# Designing a nanobody against a Campylobacter periplasmic protein

Target, a periplasmic protein from Campylobacter: MRKILIFCALGALALGAQNACEEYVKQSKIYLNELYETKSKQLKDDPQAFRLFELKFSELQKAQEGQAALIIQSGDEKFCERESAKIKSMLDEMRAEKAQK

Starting nanobody, numbered sequentially along its chain: EVQLVESGGGVVQPGGSLRLSCAASGFTLSNYNLYWYRQAAGIERELIASILSDGSIFYVDSVKGRFTISRDNSENTMYLQMNSLRAEDTGLYYCAKAPAGLWFLNPSLLDILIVWGQGTLVTVSS

Here is the predicted structure of the unmutated complex.
């Protein structure tokens, strides 16, 4: 019990050591939110197409949520770091394109 | 601006070869899964080849052994080398991209993520 409290007081170090897969899950959720916003603007004048998008997007969100705990529990830091970097790059590219418009 | 621009299409005799290019701008190819589709007249687009961000490559049976997909990250360009062309290979060829790194993605949901090029026409005629 006392050892757990000591390590909890150093939570910043634990977050650094465990952040890779938590960071991946966080970035994948941010990416999906950005995708939704982008598609809602692209399809604003086509409500039938947007409704179809929303149905599939809901499935995609459920899949992301369902995998989150498993990915974090995997502890595969190298995998999570690599995939997180891809998502961050794609997110930056999506945001840069929106700023031009 | 994010763009995929196909080139290299043309008219060729059966048994001939063509090399298609897909030049990407506004994004980094290696962060994406990349695809070649073709569309014959009156038919929906069909996937023919893919190269995933991890380098994994897949072909449909009808092109396997004749077509080669490749990627040059330094040129930000994907290629499709098409050899031993047949009349049934005639159609519009599209390159496409989808995000890599979404490990929760069901393949049936790919269509809401895909971004298409404009297409390049390949005609195989005698």
């Amino acid at each position: 019990m006392r050892k757990i409290l000591i390590f909890c007081a150093l939570g910043a170090l634990a977050l650094g050591a465990q952040n890779a897969c938590e960071e991946y899950v966080k970035q994948s959720k941010i990416y999906l939110n950005e995708l939704y916003e982008t598609k809602s603007k692209q399809l604003k004048d086509d409500p039938q197409a947007f409704r179809l998008f929303e149905l599939k997007f809901s499935e995609l969100q459920k899949a992301q949520e369902g995998q989150a705990a498993l990915i974090i529990q995997s502890g595969d830091e190298k995998f999570c770091e690599r995939e997180s970097a891809k998502i961050k790059s794609m997110l930056d590219e999506m945001r840069a394109e929106k700023a031009q418009k | 601006e994010v763009q995929l621009v196909e080139s290299g299409g043309g008219v060729v005799q059966p048994g001939g070869s063509l090399r298609l290019s897909c030049a990407a701008s506004g994004f980094t190819l290696s962060n994406y899964n990349l695809y070649w589709y073709r569309q014959a007249a009156g038919i929906e687009r069909e996937l023919i080849a893919s190269i995933l961000s991890d380098g994994s490559i897949f072909y449909v049976d009808s092109v396997k052994g004749r077509f080669t997909i490749s990627r040059d990250n330094s040129e930000n360009t994907m290629y499709l080398q098409m050899n031993s062309l047949r009349a049934e290979d005639t159609g519009l060829y599209y390159c496409a991209k989808a995000p890599a790194g979404l490990w929760f993605l069901n393949p049936s949901l790919l269509d809401i993520l895909i971004v298409w090029g404009q297409g390049t026409l390949v005609t195989v005629s005698s």

All structures and mutation effects described here come from computation, and none has been measured in an experiment.

## The CDR3 loop

Trial 1 makes A100W and L109W in the binder. Ala100 only grazes the target's Lys86 and Met90, while Leu109 rests against its Lys56, Glu59 and Leu60. Predicted affinity falls steeply, and the starting design remains the running best. The variant cannot be placed reliably on the target, perhaps because one or both sites lack room for tryptophan.

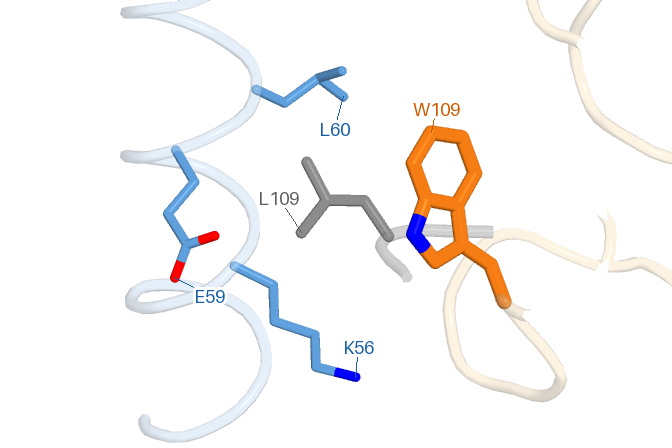
L109W is overlaid on the earlier pose beside target Lys56, Glu59 and Leu60, with the old side chain gray, the new one orange and target residues blue. Dashes in these pictures mark polar contacts in a single prediction; the text follows the consensus of the predictions, so the two can differ.

Trial 2 combines F104H and L105V. Phe104 lies against target Ser28, Leu32, Leu60, Ala63, Gln64 and Gln67, and Leu105 just reaches Leu60. The variant scores above the start and becomes the running best. Neither new residue holds a steady contact, and the binder's Leu102 leaves target Tyr31. Meanwhile, the binder's Trp103 gives up target Tyr24 and Phe79 and settles on Tyr31, Leu32, Leu60 and Gln64. The gain may come from this rearrangement, in which tryptophan covers part of the surface that phenylalanine has vacated.

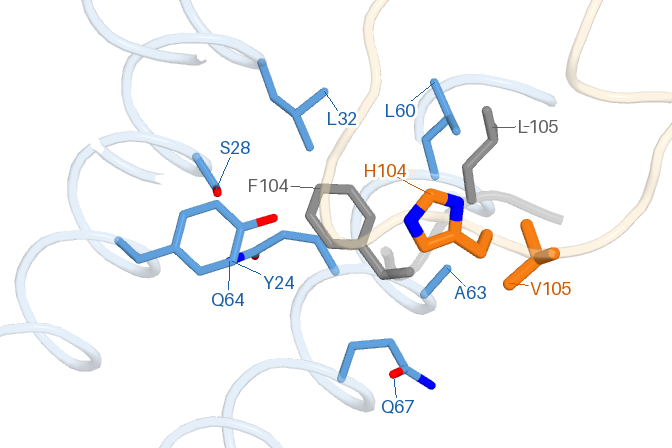
F104H and L105V are shown with target residues including Ser28, Leu32, Leu60 and Gln64.

Trial 3 replaces that tryptophan through W103P and adds H104F, where the histidine has no steady partner. The pair is predicted to be damaging and is dropped. Pro103 meets target Tyr24, Ser28, Gln64 and Ile71, and the binder's Leu102 returns to target Tyr31, but Phe104 only brushes target Ala63 and Gln64. A plausible reading is that the tryptophan's packing is lost without phenylalanine recovering its original seat.

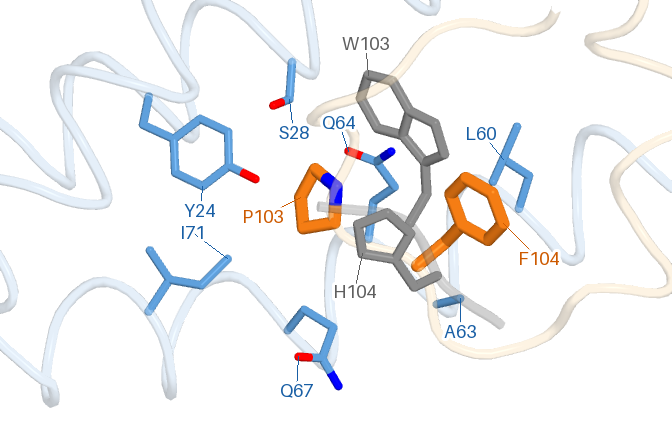
W103P and H104F appear in the new pose, with the old binder overlaid, near target Tyr24, Ser28, Ala63, Gln64 and Ile71.

Trial 4 makes W103G and P107R, removing the same tryptophan from target Tyr31, Leu32, Leu60 and Gln64 and replacing a proline with no lasting contact. Predicted affinity falls, so the running best stands. Gly103 scarcely reaches target Tyr24 and Gln67, and Arg107 finds no partner. The binder's Leu102 gains target Tyr31 and Leu32 and a backbone hydrogen bond to Gln64, apparently too little to make up for the missing ring or a more flexible loop.

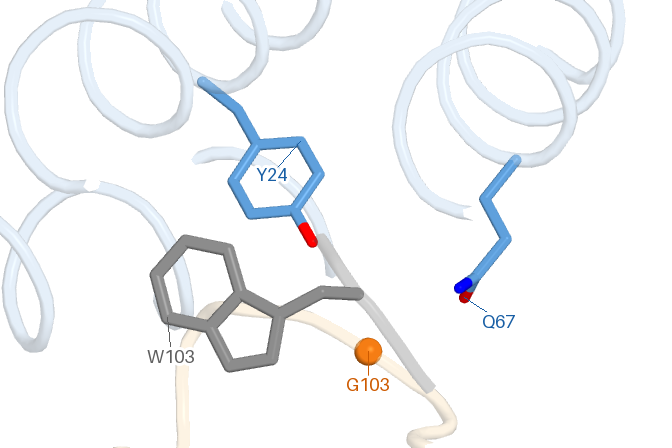
W103G is shown near target Tyr24 and Gln67, with the old binder overlaid on the new pose.

## CDR1 and the middle of CDR3

Trial 5 pairs Y32I with V105L. The binder's Tyr32 leans on target Met90 and hydrogen bonds to Glu93, whereas Val105 has no steady contact. The variant scores far below the running best, and no dependable binding pose emerges. Since the starting design accommodates Leu105, suspicion falls on Y32I, which removes both an aromatic ring and a hydrogen bond donor.

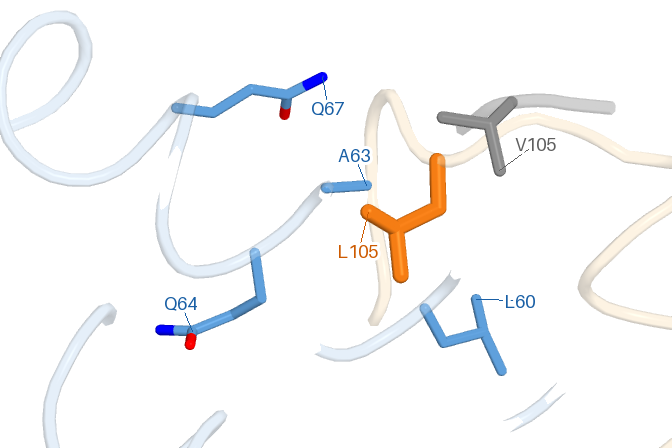
V105L is shown with target Leu60, Ala63, Gln64 and Gln67.

Trial 6 makes W103P and N106P. Trp103 still covers target Tyr31, Leu32, Leu60 and Gln64, and Asn106 has no stable partner. Predicted affinity rises, and both prolines join the running best. Pro103 contacts target Tyr24, Gln64, Gln67 and Ile71, with a backbone hydrogen bond to Gln64, and Pro106 sits on target Ala63. The backbone of the binder's His104 now bonds to target Gln64 and Gln67, and its Leu102 regains target Tyr31. Proline restricts backbone rotation, so the pair may hold the loop in a shape that suits the glutamine amides. Set beside trial 3, this suggests that the value of W103P depends on its neighbours.

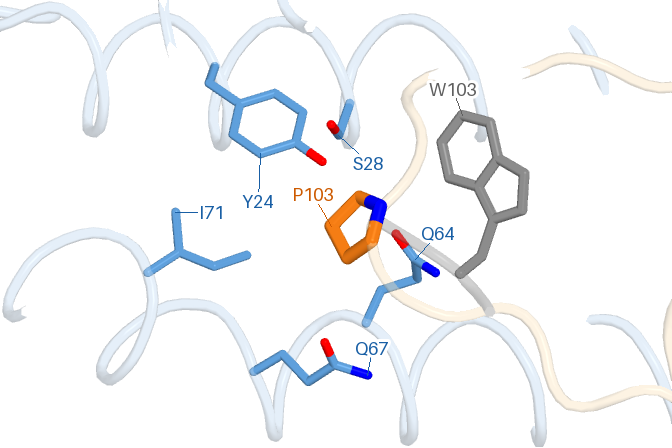
W103P appears among target Tyr24, Ser28, Gln64, Gln67 and Ile71, with the old binder overlaid on the new pose.

Trial 7 introduces N31G and D111L. The binder's Asn31 hydrogen bonds to target Ser89, and its Asp111 forms a salt bridge with target Lys56. The mutations are predicted to be severely damaging and are set aside. No trustworthy complex is obtained. Neither new side chain can replace the polar interaction it removes, so either loss could be responsible.

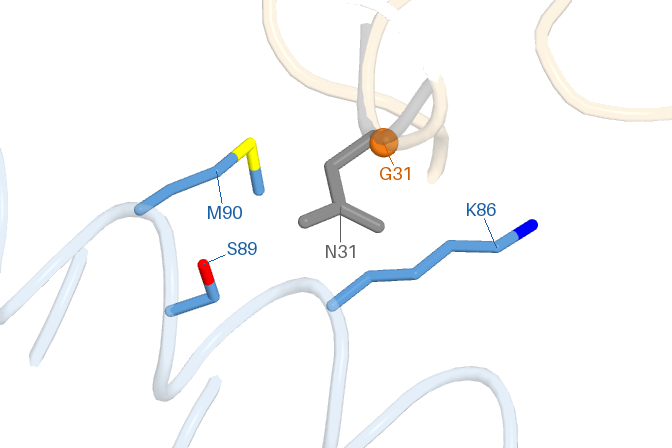
N31G is overlaid on the earlier pose beside target Lys86, Ser89 and Met90.

Trial 8 combines N31G with Y32T, changing the binder residues that engage target Ser89, Met90 and Glu93. This variant scores far below the running best and has no well-defined pose. Threonine keeps a hydroxyl but is probably too short to reach as tyrosine does, although its effect cannot be separated from that of the glycine.

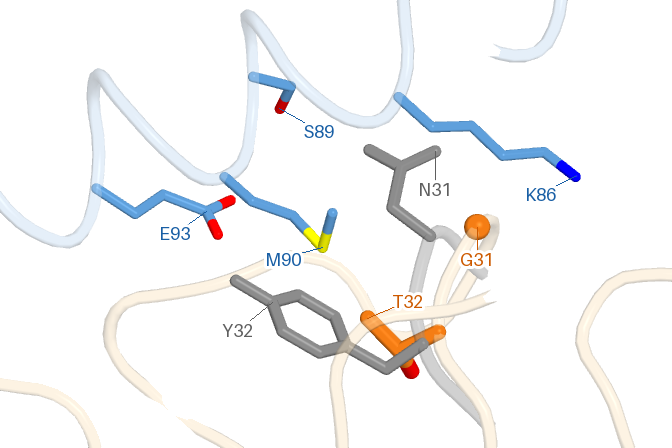
N31G and Y32T are overlaid on the earlier pose near target Lys86, Ser89, Met90 and Glu93.

## Positions across the three loops

Trial 9 makes L29I in CDR1 and F58S in CDR2, where neither original residue steadily touches the target. The pair is predicted to be tolerated, with about the same affinity, and is not carried forward. The new residues also stay out of contact, which probably explains the indifference. Small shifts occur in CDR3, where His104, for example, trades its backbone hydrogen bond to target Gln67 for packing.

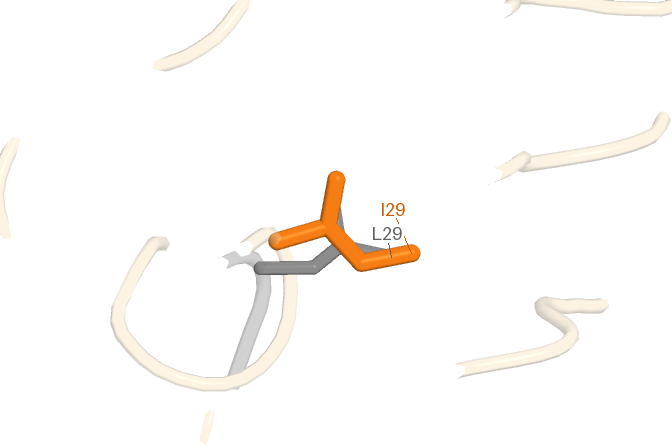
L29I is shown with no target residue close enough to draw.

Trial 10 tests Y32F and L102W. The binder's Tyr32 engages target Met90 and Glu93, and its Leu102 fits against target Ser28 and Tyr31. Predicted affinity falls sharply, leaving the running best unchanged. With no reliable pose to inspect, two explanations remain open: phenylalanine lacks the hydroxyl for bonding to Glu93, and tryptophan may overfill the leucine's site.

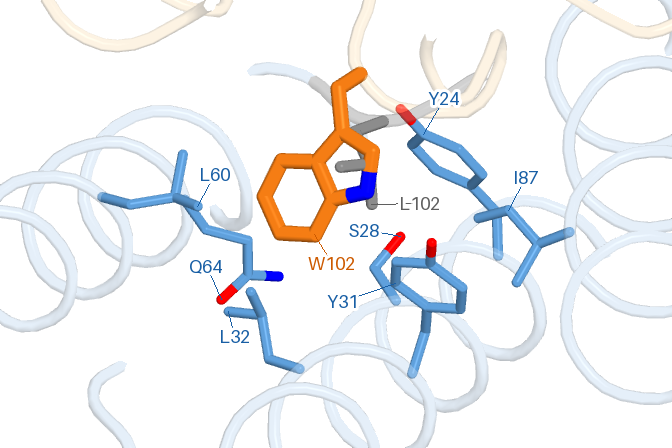
L102W is shown with target residues including Tyr24, Ser28, Tyr31 and Leu32.

Trial 11 makes H104F and L109G. His104 bonds through its backbone to target Gln64 and Gln67, and Leu109 lies across target Lys56, Glu59 and Leu60. The result scores far below the running best, and its placement is uncertain. Phenylalanine can still offer backbone hydrogen bonds, whereas glycine has nothing to replace leucine's packing, making L109G the likelier cause.

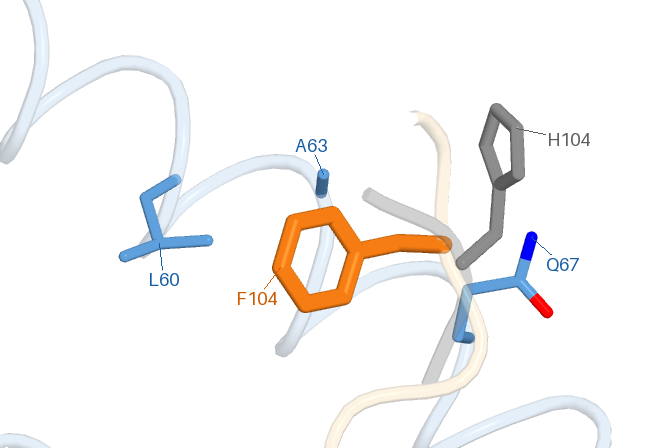
H104F appears beside target Leu60, Ala63 and Gln67.

Trial 12 brings together N31Q and A100I. The binder's Asn31 bonds to target Ser89, and its Ala100 lightly touches target Lys86, Ile87 and Met90. The pair is predicted to be very damaging and is discarded. Again the complex is poorly defined. The longer glutamine may misplace its amide, or branched isoleucine may crowd the target helix, as tryptophan possibly does in trial 1.

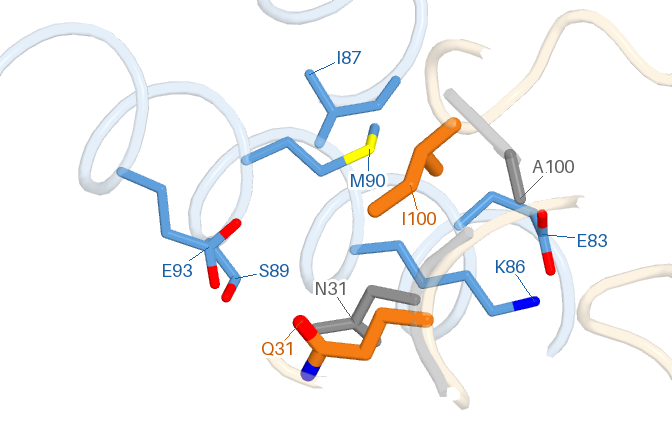
A100I and N31Q are overlaid on the earlier pose near target Lys86, Ile87, Ser89 and Met90.

## The target surface around Tyr24 and Gln64

Trial 13 makes G101F and I112L. Gly101 forms a backbone hydrogen bond to target Tyr24, and Ile112 nestles among target Phe53, Lys56, Phe57 and Leu60. Predicted affinity falls a long way, and neither mutation is kept. Phe101 retains the bond, adds another to target Gln67, and contacts Tyr24, Ser28, Tyr31, Leu32 and Ile87. However, the binder's Leu102 loses target Ser28 and Tyr31, its Ser53 loses a hydrogen bond to target Lys86, and Leu112 misses target Phe57. The new ring seems to win its contacts by displacing a neighbour, and the poorer fit at 112 may add to the cost.

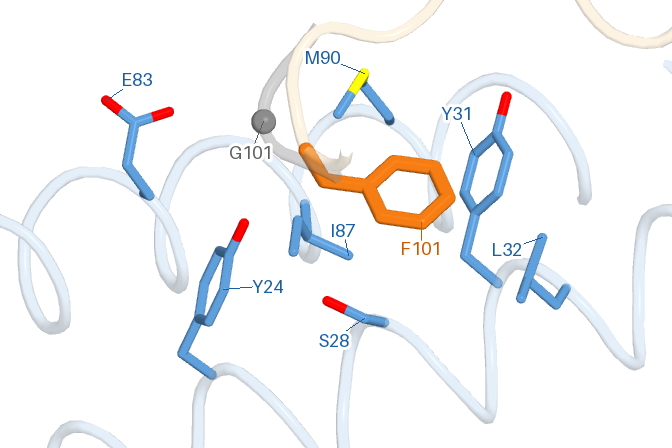
G101F is shown among target residues including Tyr24, Ser28, Tyr31, Leu32 and Ile87.

Trial 14 pairs A100G with H104F. Ala100 skims target Lys86, Ile87 and Met90, and the His104 backbone bonds to target Gln64 and Gln67. The combination is predicted to be advantageous and becomes the running best. Gly100 stays in light contact with Ile87 and Met90, while Phe104 keeps the Gln64 bond and lies against Gln67. The binder's Asn31 and Ser53 gain packing against target Met90 and Lys86 respectively, and its Leu102 exchanges target Tyr31 for Leu32. Removing a methyl group may let the loops settle closer, but the phenyl ring could also contribute.

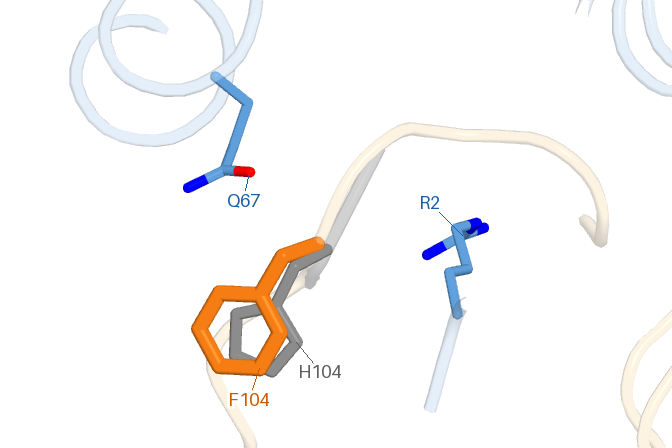
H104F appears with target Arg2 and Gln67.

Trial 15 introduces D54S and P103W. Asp54 is in marginal contact with target Lys86. Pro103 touches target Tyr24, Ser28, Gln64 and Ile71, and its backbone bonds to Gln64. Predicted affinity is essentially unchanged, so the running best stays. Ser54 remains marginal, while Trp103 covers the proline's partners, adds target Val25 and Ala68, and hydrogen bonds to the Gln64 backbone. This site appears to have room for a large ring, though the extra contact may be offset elsewhere, as the binder's Leu102 leaves target Ser28.

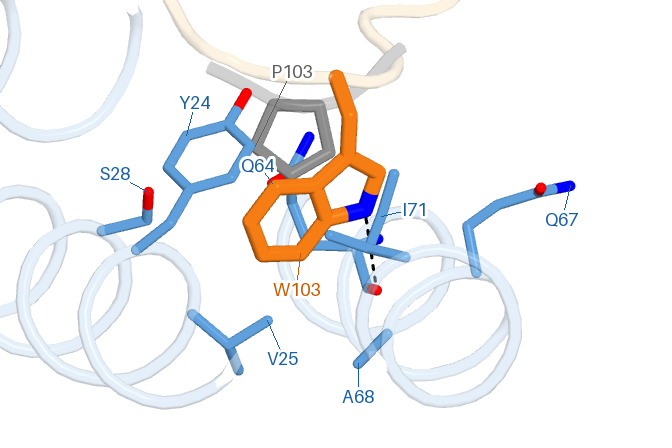
P103W is shown with target Tyr24, Val25, Ser28, Gln64, Gln67, Ala68 and Ile71.

## The target patches around Phe53 and Ile71

Trial 16 makes P99I and I112Q. Pro99 rests on target Tyr31 and Met90, and Ile112 on target Phe53, Lys56, Phe57 and Leu60. The variant scores far below the running best and yields no credible pose. A polar amide probably suits this largely hydrophobic patch poorly, and losing the proline may also loosen the start of CDR3.

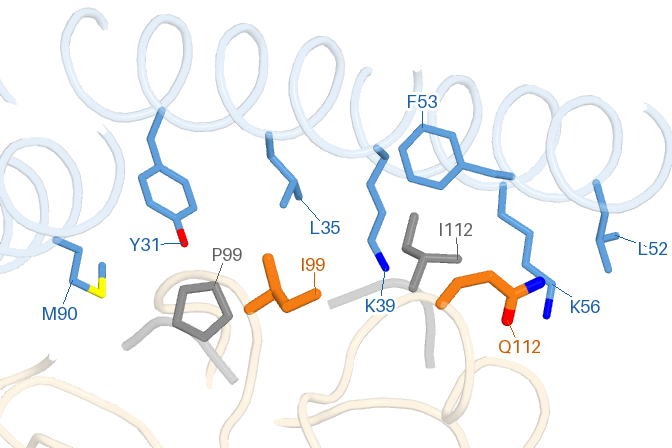
I112Q and P99I are overlaid on the earlier pose near target residues including Tyr31, Phe53, Lys56 and Met90.

Trial 17 combines F27N and P103D. The binder's Phe27 only grazes target Glu93, while Pro103 occupies the target patch of Tyr24, Ser28, Gln64 and Ile71. Predicted affinity falls heavily, and the pair is rejected. Asp103 loses the proline's contacts and ends up near target Glu83, where the negative charges are expected to repel. The binder's Gly101 and Leu102 find new partners, but its Val2 leaves target Glu97 and its Thr28 loses a backbone hydrogen bond to Glu93. A disturbed CDR1 may therefore share the blame.

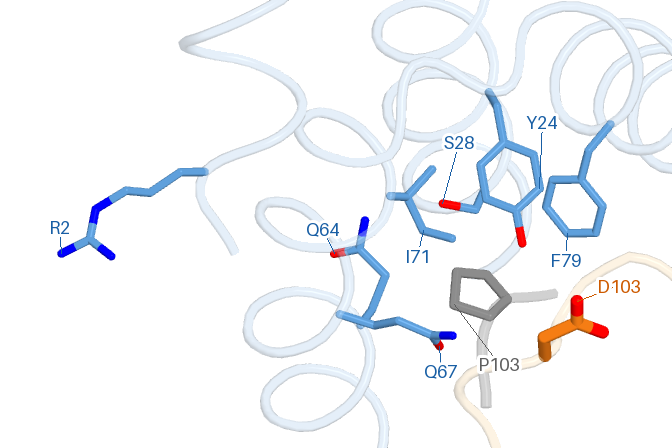
P103D appears with target residues including Tyr24, Ser28, Gln64 and Ile71.

Trial 18 makes P103L, at the same target patch, and I112Y, where isoleucine contacts target Phe53, Lys56, Phe57 and Leu60. These mutations are predicted to be strongly damaging and are not kept. Leu103 reaches target Tyr24, Gln67, Ile71 and Phe79 but lacks the Gln64 bond. Tyr112 touches target Leu52, Phe53 and Lys56, missing Phe57 and Leu60. The binder also loses Asp111's salt bridge, Val105's contact with target Leu60 and Leu102's with target Ser28. The bulky tyrosine may push this end of the loop out of place, though neither mutation is tested alone.

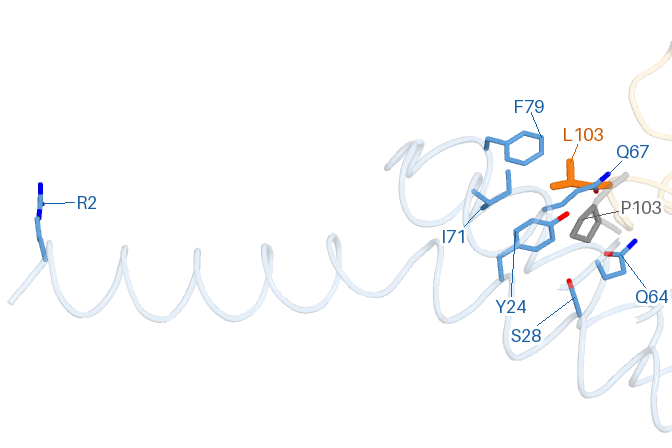
P103L is shown with target residues including Tyr24, Gln67, Ile71 and Phe79.

## The whole interface

The overall best design comes from trial 14. It scores far above the start and has a confidently predicted interface. It carries A100G, W103P, L105V and N106P, with position 104 back at its original phenylalanine.

Final nanobody: EVQLVESGGGVVQPGGSLRLSCAASGFTLSNYNLYWYRQAAGIERELIASILSDGSIFYVDSVKGRFTISRDNSENTMYLQMNSLRAEDTGLYYCAKAPGGLPFVPPSLLDILIVWGQGTLVTVSS

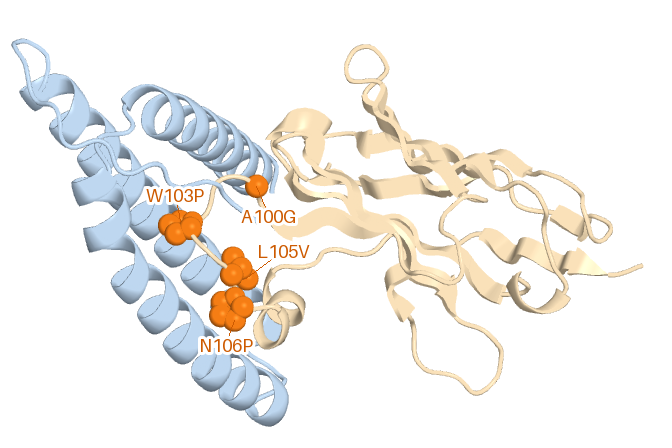
The final complex is shown with the target pale blue, the binder pale orange and the side chains that differ from the start as orange spheres.

The predictions favor a CDR3 shaped to follow the target's helices: glycines at 100 and 101, leucine at 102, and prolines at 103 and 106, with the backbone at 103 and 104 bonding to target Gln64. Position 103 also accommodates tryptophan. Hydrophobic binder side chains carry much of the remaining interface, with Pro99 on target Tyr31 and Met90, Phe104 on target Gln67, and Val105, Leu109, Ile112 and Leu113 around target Leu60.

They also favor keeping the binder's polar anchors: Thr28 and Tyr32 to target Glu93, Asn31 to target Ser89, Ser53 to target Lys86, and Asp111 to target Lys56. They argue against added bulk at binder positions 100 to 102, a negative charge at 103, and the replacements tried for Asn31, Tyr32, Pro99, Leu109, Asp111 and Ile112. Because the mutations come in pairs, each of these single-position preferences remains an inference.